A helical minibinder against a Vgr protein OB-fold domain

An arginine stood out in this site, a positive charge near the end of the target's largely greasy N-terminal helix, beside a patch of hydrophobic strands and loops. The target was a Gp5/Type VI secretion system Vgr protein OB-fold domain-containing protein from Enterobacterales, and the binder was an 80-residue helical design. Every structure and binding effect described here was computed, and none was measured.

Target sequence: MNTLANIQEIARALRNMIRTGLVVETDLNAGRCRVQTGGMCTDWLQWLTHRAGRSRTWWAPSVGEQVLILAVGGELDTAFVLPGIYSGDNPAPSASADALHIRFPDGAVIEC

Starting binder: PSFLDALLKQLKEDPNTSPQVISIAESIIAEYEKEEDLDLMSAKEVVKVIGKIILEMIKRGASISDIWNFAMNLLKLVDN

Computed backbone of the complex, before any changes:
Amino acid sequence: MNTLANIQEIARALRNMIRTGLVVETDLNAGRCRVQTGGMCTDWLQWLTHRAGRSRTWWAPSVGEQVLILAVGGELDTAFVLPGIYSGDNPAPSASADALHIRFPDGAVIEC
Amino acid sequence: PSFLDALLKQLKEDPNTSPQVISIAESIIAEYEKEEDLDLMSAKEVVKVIGKIILEMIKRGASISDIWNFAMNLLKLVDN
């Protein structure tokens, strides 16, 4: 078992590896975005998607979207972006426990 | 038990953890155990192993929910 000091050191390192941030810029042709976190801004990062094989999905994060950043290599320039976390500016669009709900920027909704 | 042993136990106890996540974590931890005493690993080395597990999950196409579940179990473990 690691000591208490070692556990606190692990926790600190994990919090640096797993961060929240806000999307500030997108490059739709490259499929990348830049994220502001902790007073700094990342280089161009890939975002994770639901499917990324022969069958694949495209649903780009928006500027202003709150996201999670996984800096698994210890540097922000190799991090991955996990969209998205609701925020005050982009709150949950539904309170339904039973429906799939998709809201688009123009106000259109798909619900089932 | 080491931090990595505790993590594996935490993942197995969470019914939301997929078998793929457990398999990846077990394989990578076992690989490091061949050459390292898990109880003597530094915090930096532990975090490298955790990062390697996450990278392998991404490489094998783990769902966003699987990665989120793994991260949440990590945070539960360090908050206690």

At the start, the binder's third helix ran from the target's N-terminal helix, around I10 and L14, across to its V72 and F80. The fourth helix covered target L48, L68 and L82, and binder D79 formed a salt bridge with that arginine, R15. Each mutant was made from the running best and compared with it. Swaps always refer to binder positions.

1. The first mutant paired L55I and I58Y in the third helix, where L55 had rested on target V72 and I58 on target F80. Relative to the running best, it was predicted to bind worse. No reliable pose emerged. Either the branching at 55 or the bulky phenol at 58 may have fitted this hydrophobic patch poorly.

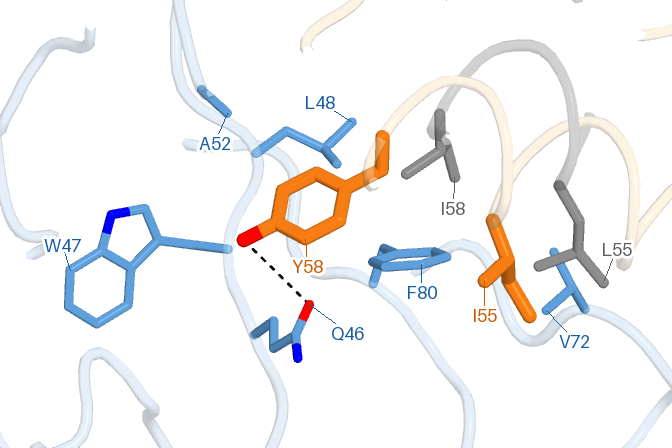
I58Y and L55I near target L48, V72 and F80, with old side chains in gray, new ones in orange and target residues in blue. Throughout, dashed lines are the polar contacts of just the one model drawn; a bond that most other predictions lack is treated as absent in the text.

2. The binder was changed by L74Y, at a fourth-helix leucine that only grazed target L14. What followed in the prediction was impaired binding. The complex could not be modelled with confidence. I suspect that the light contact concealed little spare room, too little for a tyrosine ring.

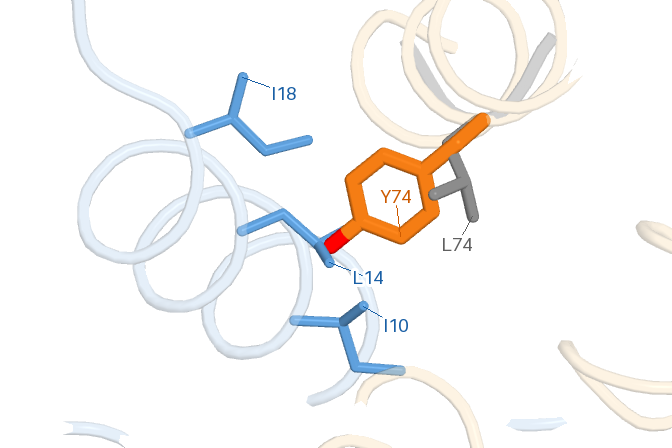
L74Y laid onto the earlier design's pose, beside target I10, L14 and I18.

3. V78M lengthened a valine that sat against target A11 near the end of the fourth helix. Predicted affinity was compromised. With no dependable pose, the cause was uncertain, though a long, flexible methionine may suit the face of a helix less well than compact valine.

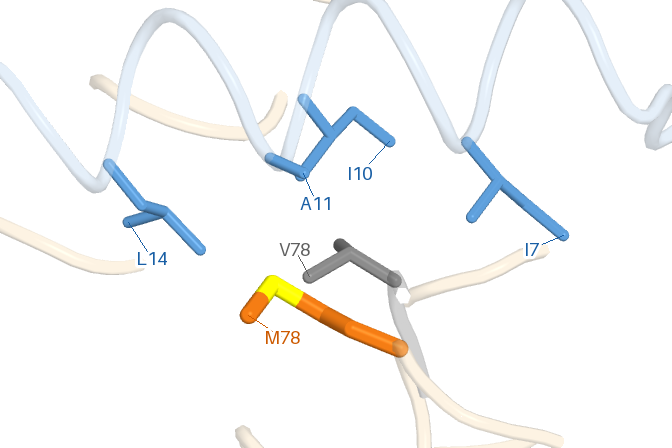
V78M near target I7, I10, A11 and L14.

4. This mutant combined M41L, A43Y, I58F and I64T. In the binder, M41 had brushed target N2 and N6, A43 had lain on E9 and I10 with a backbone hydrogen bond to N6, I58 had met F80, and I64 had covered L48, T49 and L82. My reading of the prediction was that binding weakened. The model settled on no convincing arrangement. Crowding at 43 or 58 and lost hydrophobic surface at 64 were all plausible causes.

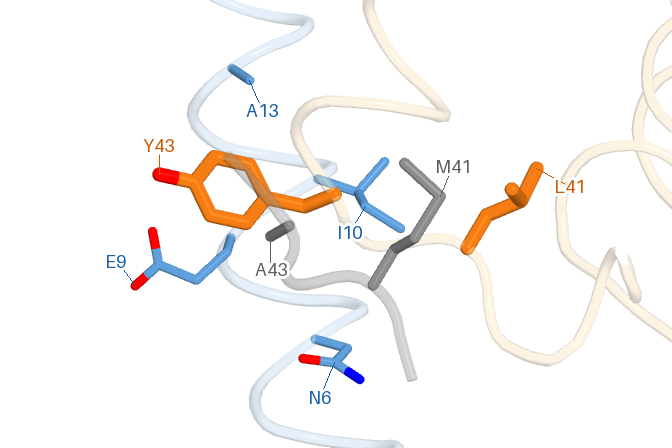
A43Y and M41L beside target N6, E9, I10 and A13.

5. I50V removed a methyl group from a third-helix residue lying on target L14. Compared with the running best, it was expected to bind better. The valine kept L14 and added target M17, while binder F3 also reached L14. The smaller side chain probably let the helices nestle closer, and the swap was carried forward.

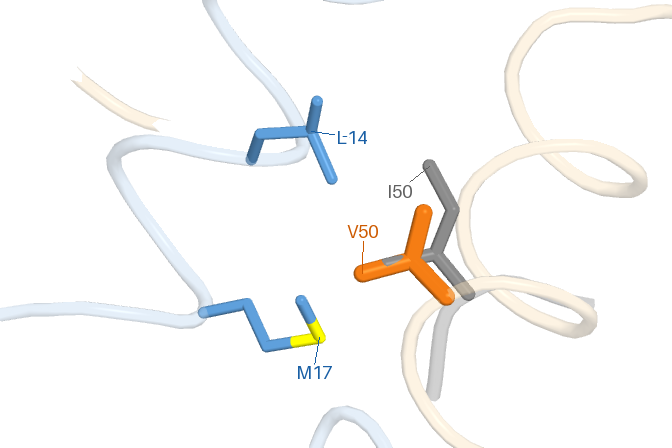
I50V with target L14 and M17.

6. F3E put an acid in the first helix, replacing a ring that lay across target I10 and L14. The computed consequence was impaired binding. No trustworthy pose remained. A carboxylate would make a poor cover for those aliphatic side chains, since it is costly to take out of water.

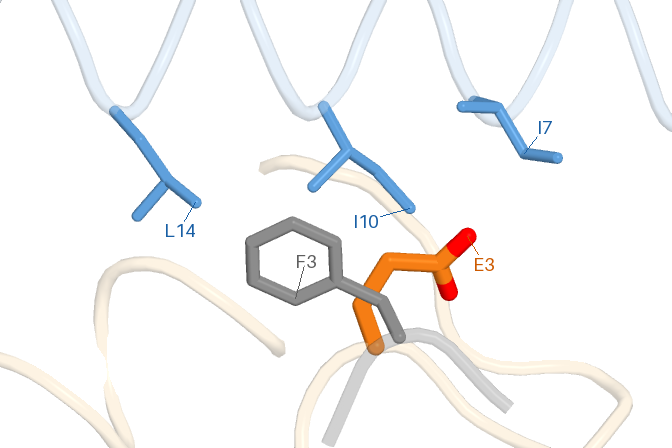
F3E near target I7, I10 and L14.

7. D39S and L75R were made together. Binder D39, in a loop, had scarcely reached target M1 and N2, while L75 in the fourth helix had leaned on target I18. Modelled affinity improved. S39 made a backbone hydrogen bond to target N2, R75 lightly touched target R15 and I18, and binder W68 picked up target G84. The new loop bond may have helped, but neither swap was isolated. Both were kept.

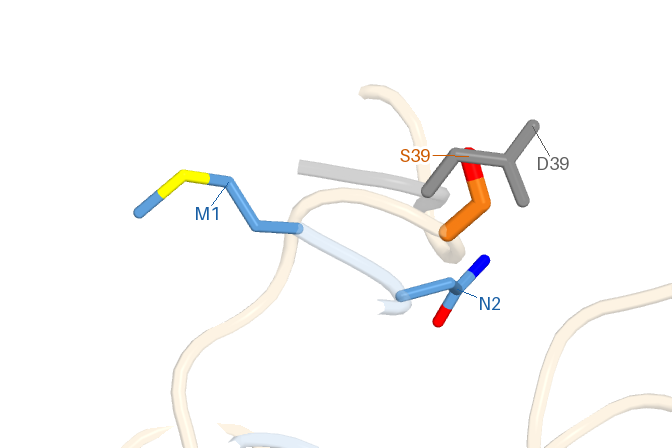
D39S beside target M1 and N2.

8. L74V shortened the leucine at 74, which by now rested on target I18. The calculation suggested that binding strengthened greatly. Valine contacted both L14 and I18 of the target, and binder A71 also settled onto I18. Taken with the tyrosine result, this pointed to a tight space where less bulk allowed a closer approach. The mutant became the running best.

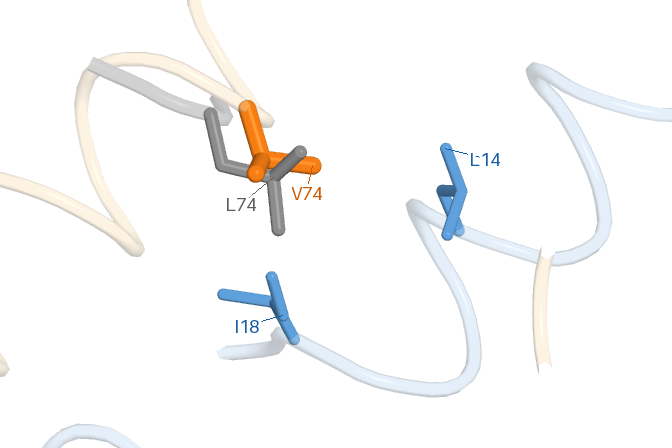
L74V with target L14 and I18.

9. Next came F3V, V47Q, I67W and R75L. Binder F3 had covered target I10 and L14 and made a backbone hydrogen bond to N2; V47 had met A13 and L14, and I67 had met L48. R75 had now settled along target R15 and I18, hydrogen bonding to the backbone of I18. Relative to the running best, predicted binding was worse. Q47 bonded to the target's A13 backbone and W67 spread over its L48, L70 and L82, but V3 held only I10, L75 held only I18, and binder L55 lost target F80. Those losses may have outweighed the gains.

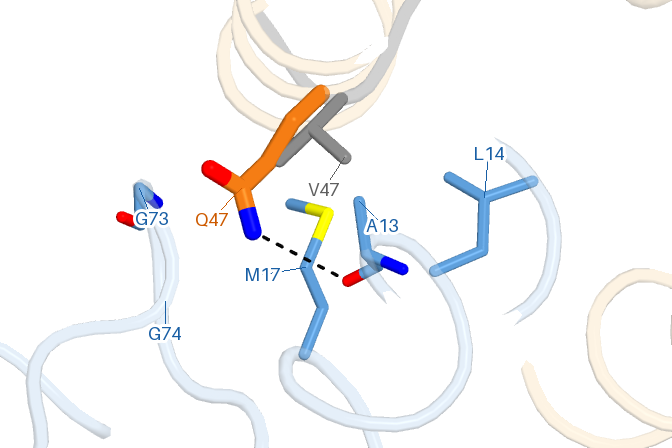
V47Q among target A13, L14, M17, G73 and G74.

10. The binder was changed by L55M alone, at a leucine spanning target V72 and F80. No net effect on binding was predicted. Methionine found the same partners, so the patch appeared to accept either hydrophobic side chain. The running best kept its leucine.

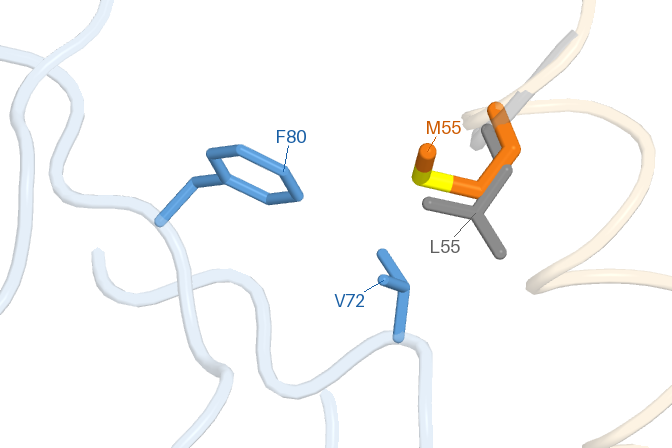
L55M with target V72 and F80.

11. This mutant carried V47A, I64H, W68R and R75L. Binder V47 had touched target A13 and L14; I64 had covered L48, T49, H50 and L82; W68 had lain on L68, L82 and I85; and R75 had held R15 and I18. Computed affinity was essentially unaltered. H64 kept its neighbours and bonded to the target's T49 backbone, while R68 stayed on target L68 and bonded to the backbone of P83 and G84. A47 made only faint contact, and L75 retained just target I18. Gains and losses may have cancelled, and nothing was carried forward.

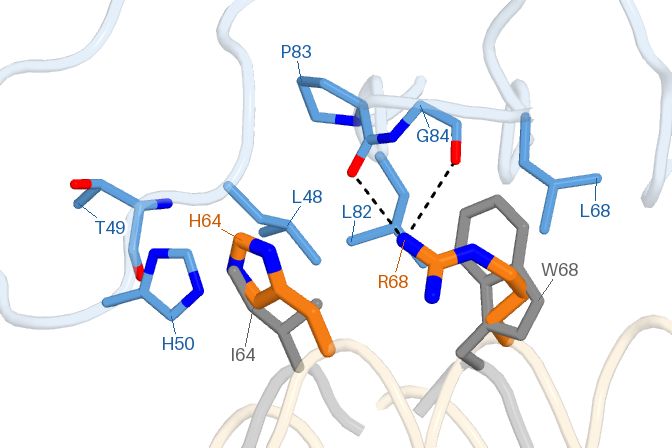
I64H and W68R with target L48, T49, H50, L68, L82, P83 and G84.

12. V47H, L55M, I64L and W68R were then combined. The old residues had sat, respectively, on the target's A13 and L14, its V72 and F80, its L48 to H50 loop and L82, and its L68, L82 and I85. Going by the model, binding strengthened. H47 lay on target A13 and M17, and M55 and L64 kept their predecessors' partners. R68 rested on target L82 and bonded to the backbone of P83 and G84, while binder S39 gained a main-chain bond with target N2. Arginine plausibly suited the loop's backbone carbonyls, though no single swap could claim the gain. The whole set entered the running best.

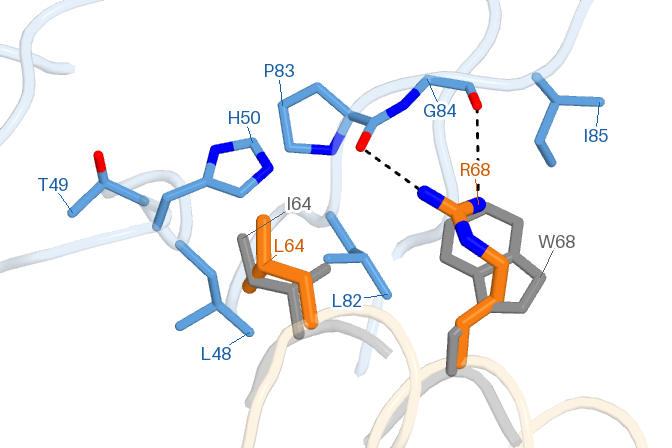
I64L and W68R with target L48, T49, H50, L82, P83, G84 and I85.

13. The swaps here were S2H, F3L, A43K and L64W. Binder S2 had skimmed target N2, F3 had covered I10 and L14, A43 had met E9 and I10, and L64 had lain against L48, T49, H50 and L82. Against the running best, the mutant was predicted to bind far worse. It yielded no credible pose. Lysine might have paired with target E9, but extra bulk at 43 or 64, or loss of the ring at 3, could each have spoiled the fit.

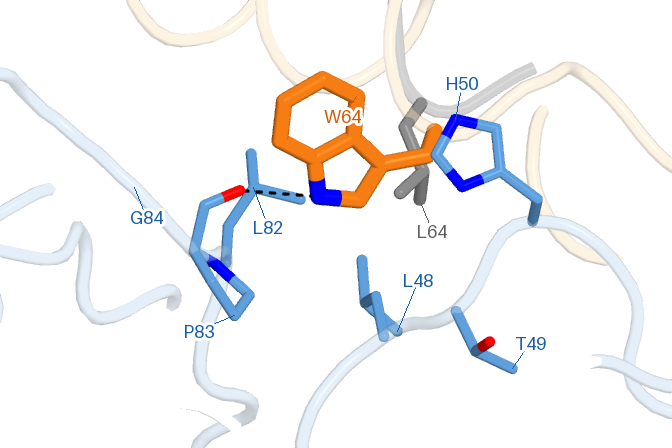
L64W near target L48, T49, H50, L82, P83 and G84.

14. V46F enlarged a third-helix valine that rested on target I10. What followed was a large impairment in modelled binding. The ring still met I10, but binder F3 lost target L14, S39 lost a backbone bond to N2, and H47 lost A13. The phenylalanine seemed to prop the surfaces apart.

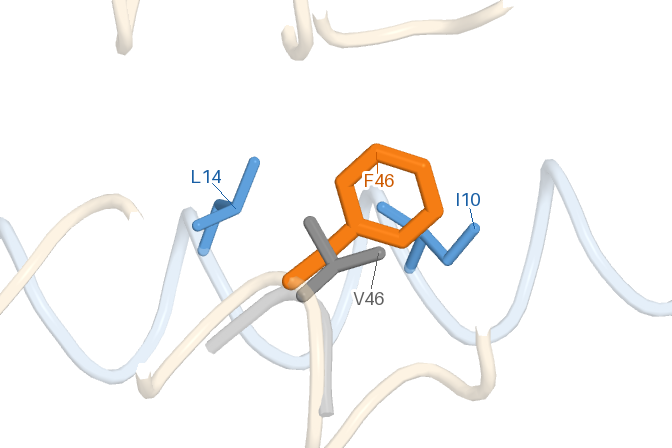
V46F beside target I10 and L14.

15. H47A came with A62L. Binder H47 had lain on target A13 and M17, while A62, in a loop, had no lasting contact with the target. Predicted affinity stayed about the same. A47 just grazed target A13, L14 and M17, L62 found no steady partner, and binder R75 lost a bond to the target's R15 backbone. The histidine looked dispensable, but the running best stood.

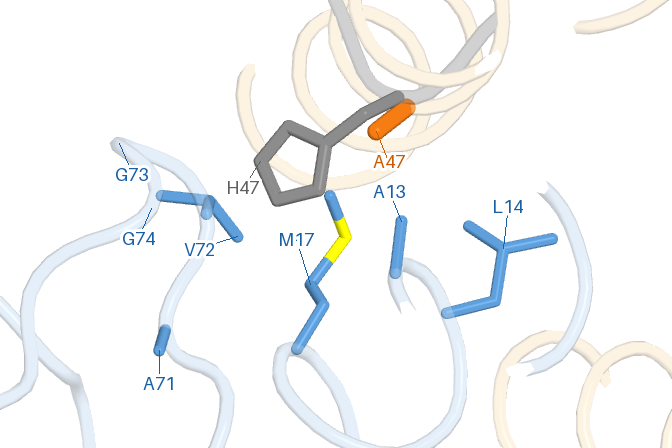
H47A near target A13, L14, M17 and the A71 to G74 loop.

16. H47A was next joined by A6M, E36Q and R60Q. Of the old residues, only H47 had steadily touched the target, at A13 and M17. I read the prediction as leaving binding about unchanged. A47 again made slight contact, and the other new side chains stayed clear of the interface. Small rearrangements of binder F3 and S39 around target M1 and N2 brought no evident benefit, and these swaps were not kept.

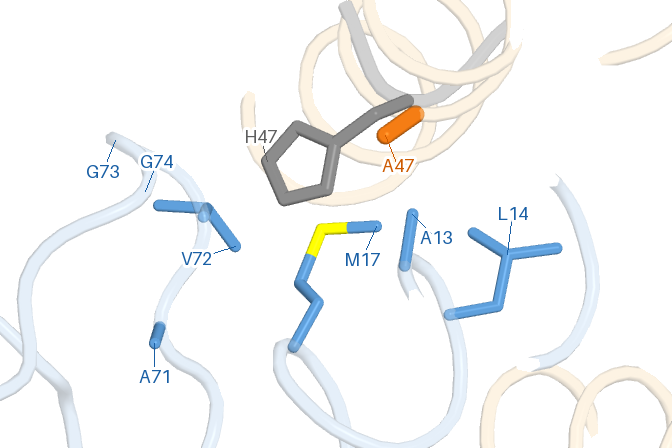
H47A with target A13, L14, M17, V72 and G73.

17. R75A cut back an arginine that lay along target R15 and I18 and hydrogen bonded to the backbone of both. Relative to the running best, it was expected to bind far worse. No firm pose could be found. Alanine offered neither the bonding group nor the long nonpolar stem. Since leucine had been tolerated here in mutant 11, albeit among other swaps, covering I18 may have mattered alongside the hydrogen bonds.

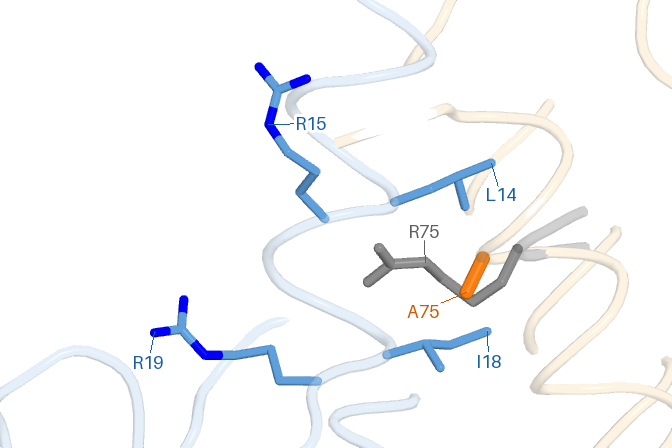
R75A near target L14, R15, I18 and R19.

18. The binder was changed by F3Y, A43E, V46I and M72V. Its F3 had covered target I10 and L14, A43 had met E9 and I10, V46 had met I10, and M72 had reached L68. The computed result was a severe impairment of binding. Y3 kept only target L14, E43 brought its negative charge close to target E9, I46 stayed on I10, and the new valine at 72 had no steady partner. Binder R75 also lost its bond to the R15 backbone. Repulsion and thinner packing were both likely contributors, but could not be separated.

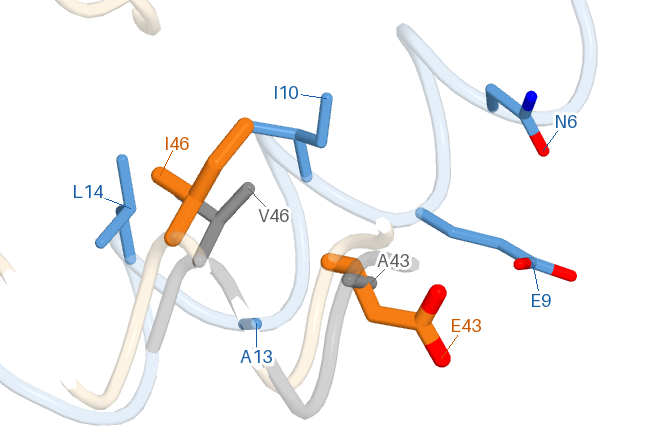
A43E and V46I beside target N6, E9, I10, A13 and L14.

19. M55L restored leucine where methionine had spanned target V72 and F80. Predicted affinity was practically unaltered. Leucine kept both partners, and binder F3 gained a backbone bond to target N2. As in mutant 10, the two side chains appeared interchangeable, and methionine stayed.

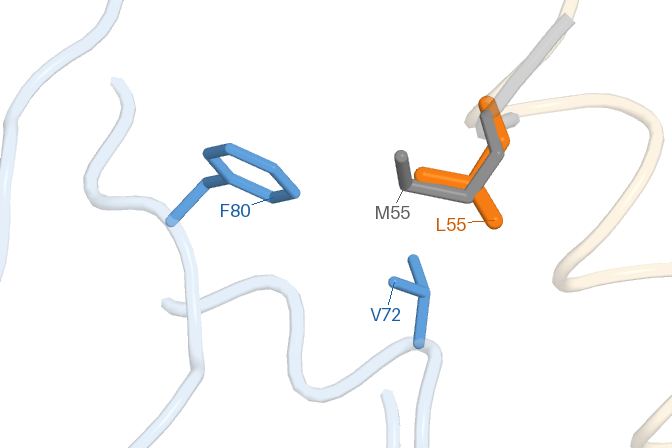
M55L with target V72 and F80.

The best design overall was mutant 12, carrying D39S, V47H, I50V, L55M, I64L, W68R, L74V and L75R. It had a confidently modelled interface and was predicted to bind far better than the starting design.

Final binder: PSFLDALLKQLKEDPNTSPQVISIAESIIAEYEKEEDLSLMSAKEVHKVVGKIIMEMIKRGASLSDIRNFAMNVRKLVDN

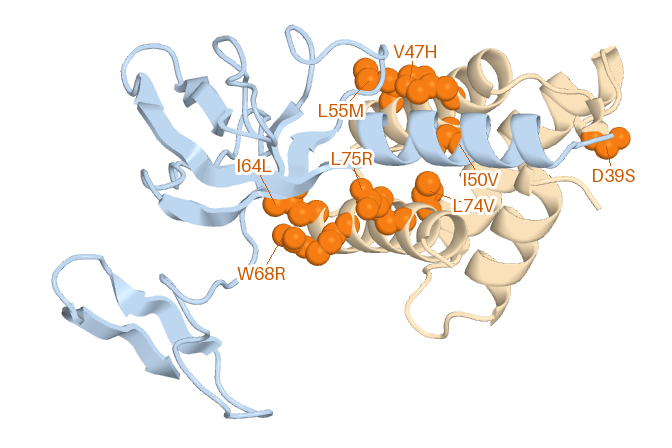
The whole final complex, with the target in pale blue, the binder in pale orange and the side chains that differ from the start as orange spheres.

The predictions favored a close, compact hydrophobic fit against the target's I10, A11, L14, M17 and I18. That meant valines at binder positions 46, 50, 74 and 78, with phenylalanine at 3 covering target I10 and L14. Trimming 50 and 74 helped, whereas aromatics at 46 or 74, methionine at 78 and an acid at 3 were each disfavored. Alanine at 43 looked safest, particularly over an acid facing target E9, although its replacements were only tested in groups.

On the neighbouring strands and loops, the models favored medium-sized hydrophobic side chains: leucine or methionine at binder 55 for target V72 and F80, isoleucine at 58 for F80, and leucine at 64 for L48 and L82. Mutants with an aromatic at 58, or threonine or tryptophan at 64, fared poorly, again alongside other swaps. Position 47 was comparatively forgiving.

The favored polar contacts went largely to the target's main chain, from binder S39 to M1 and N2, from R68 to P83 and G84, and from R75 to R15 and I18. Of these, position 75 had the most direct support: the predictions favored a long side chain there that could both cover I18 and donate hydrogen bonds, and went strongly against cutting it back to alanine.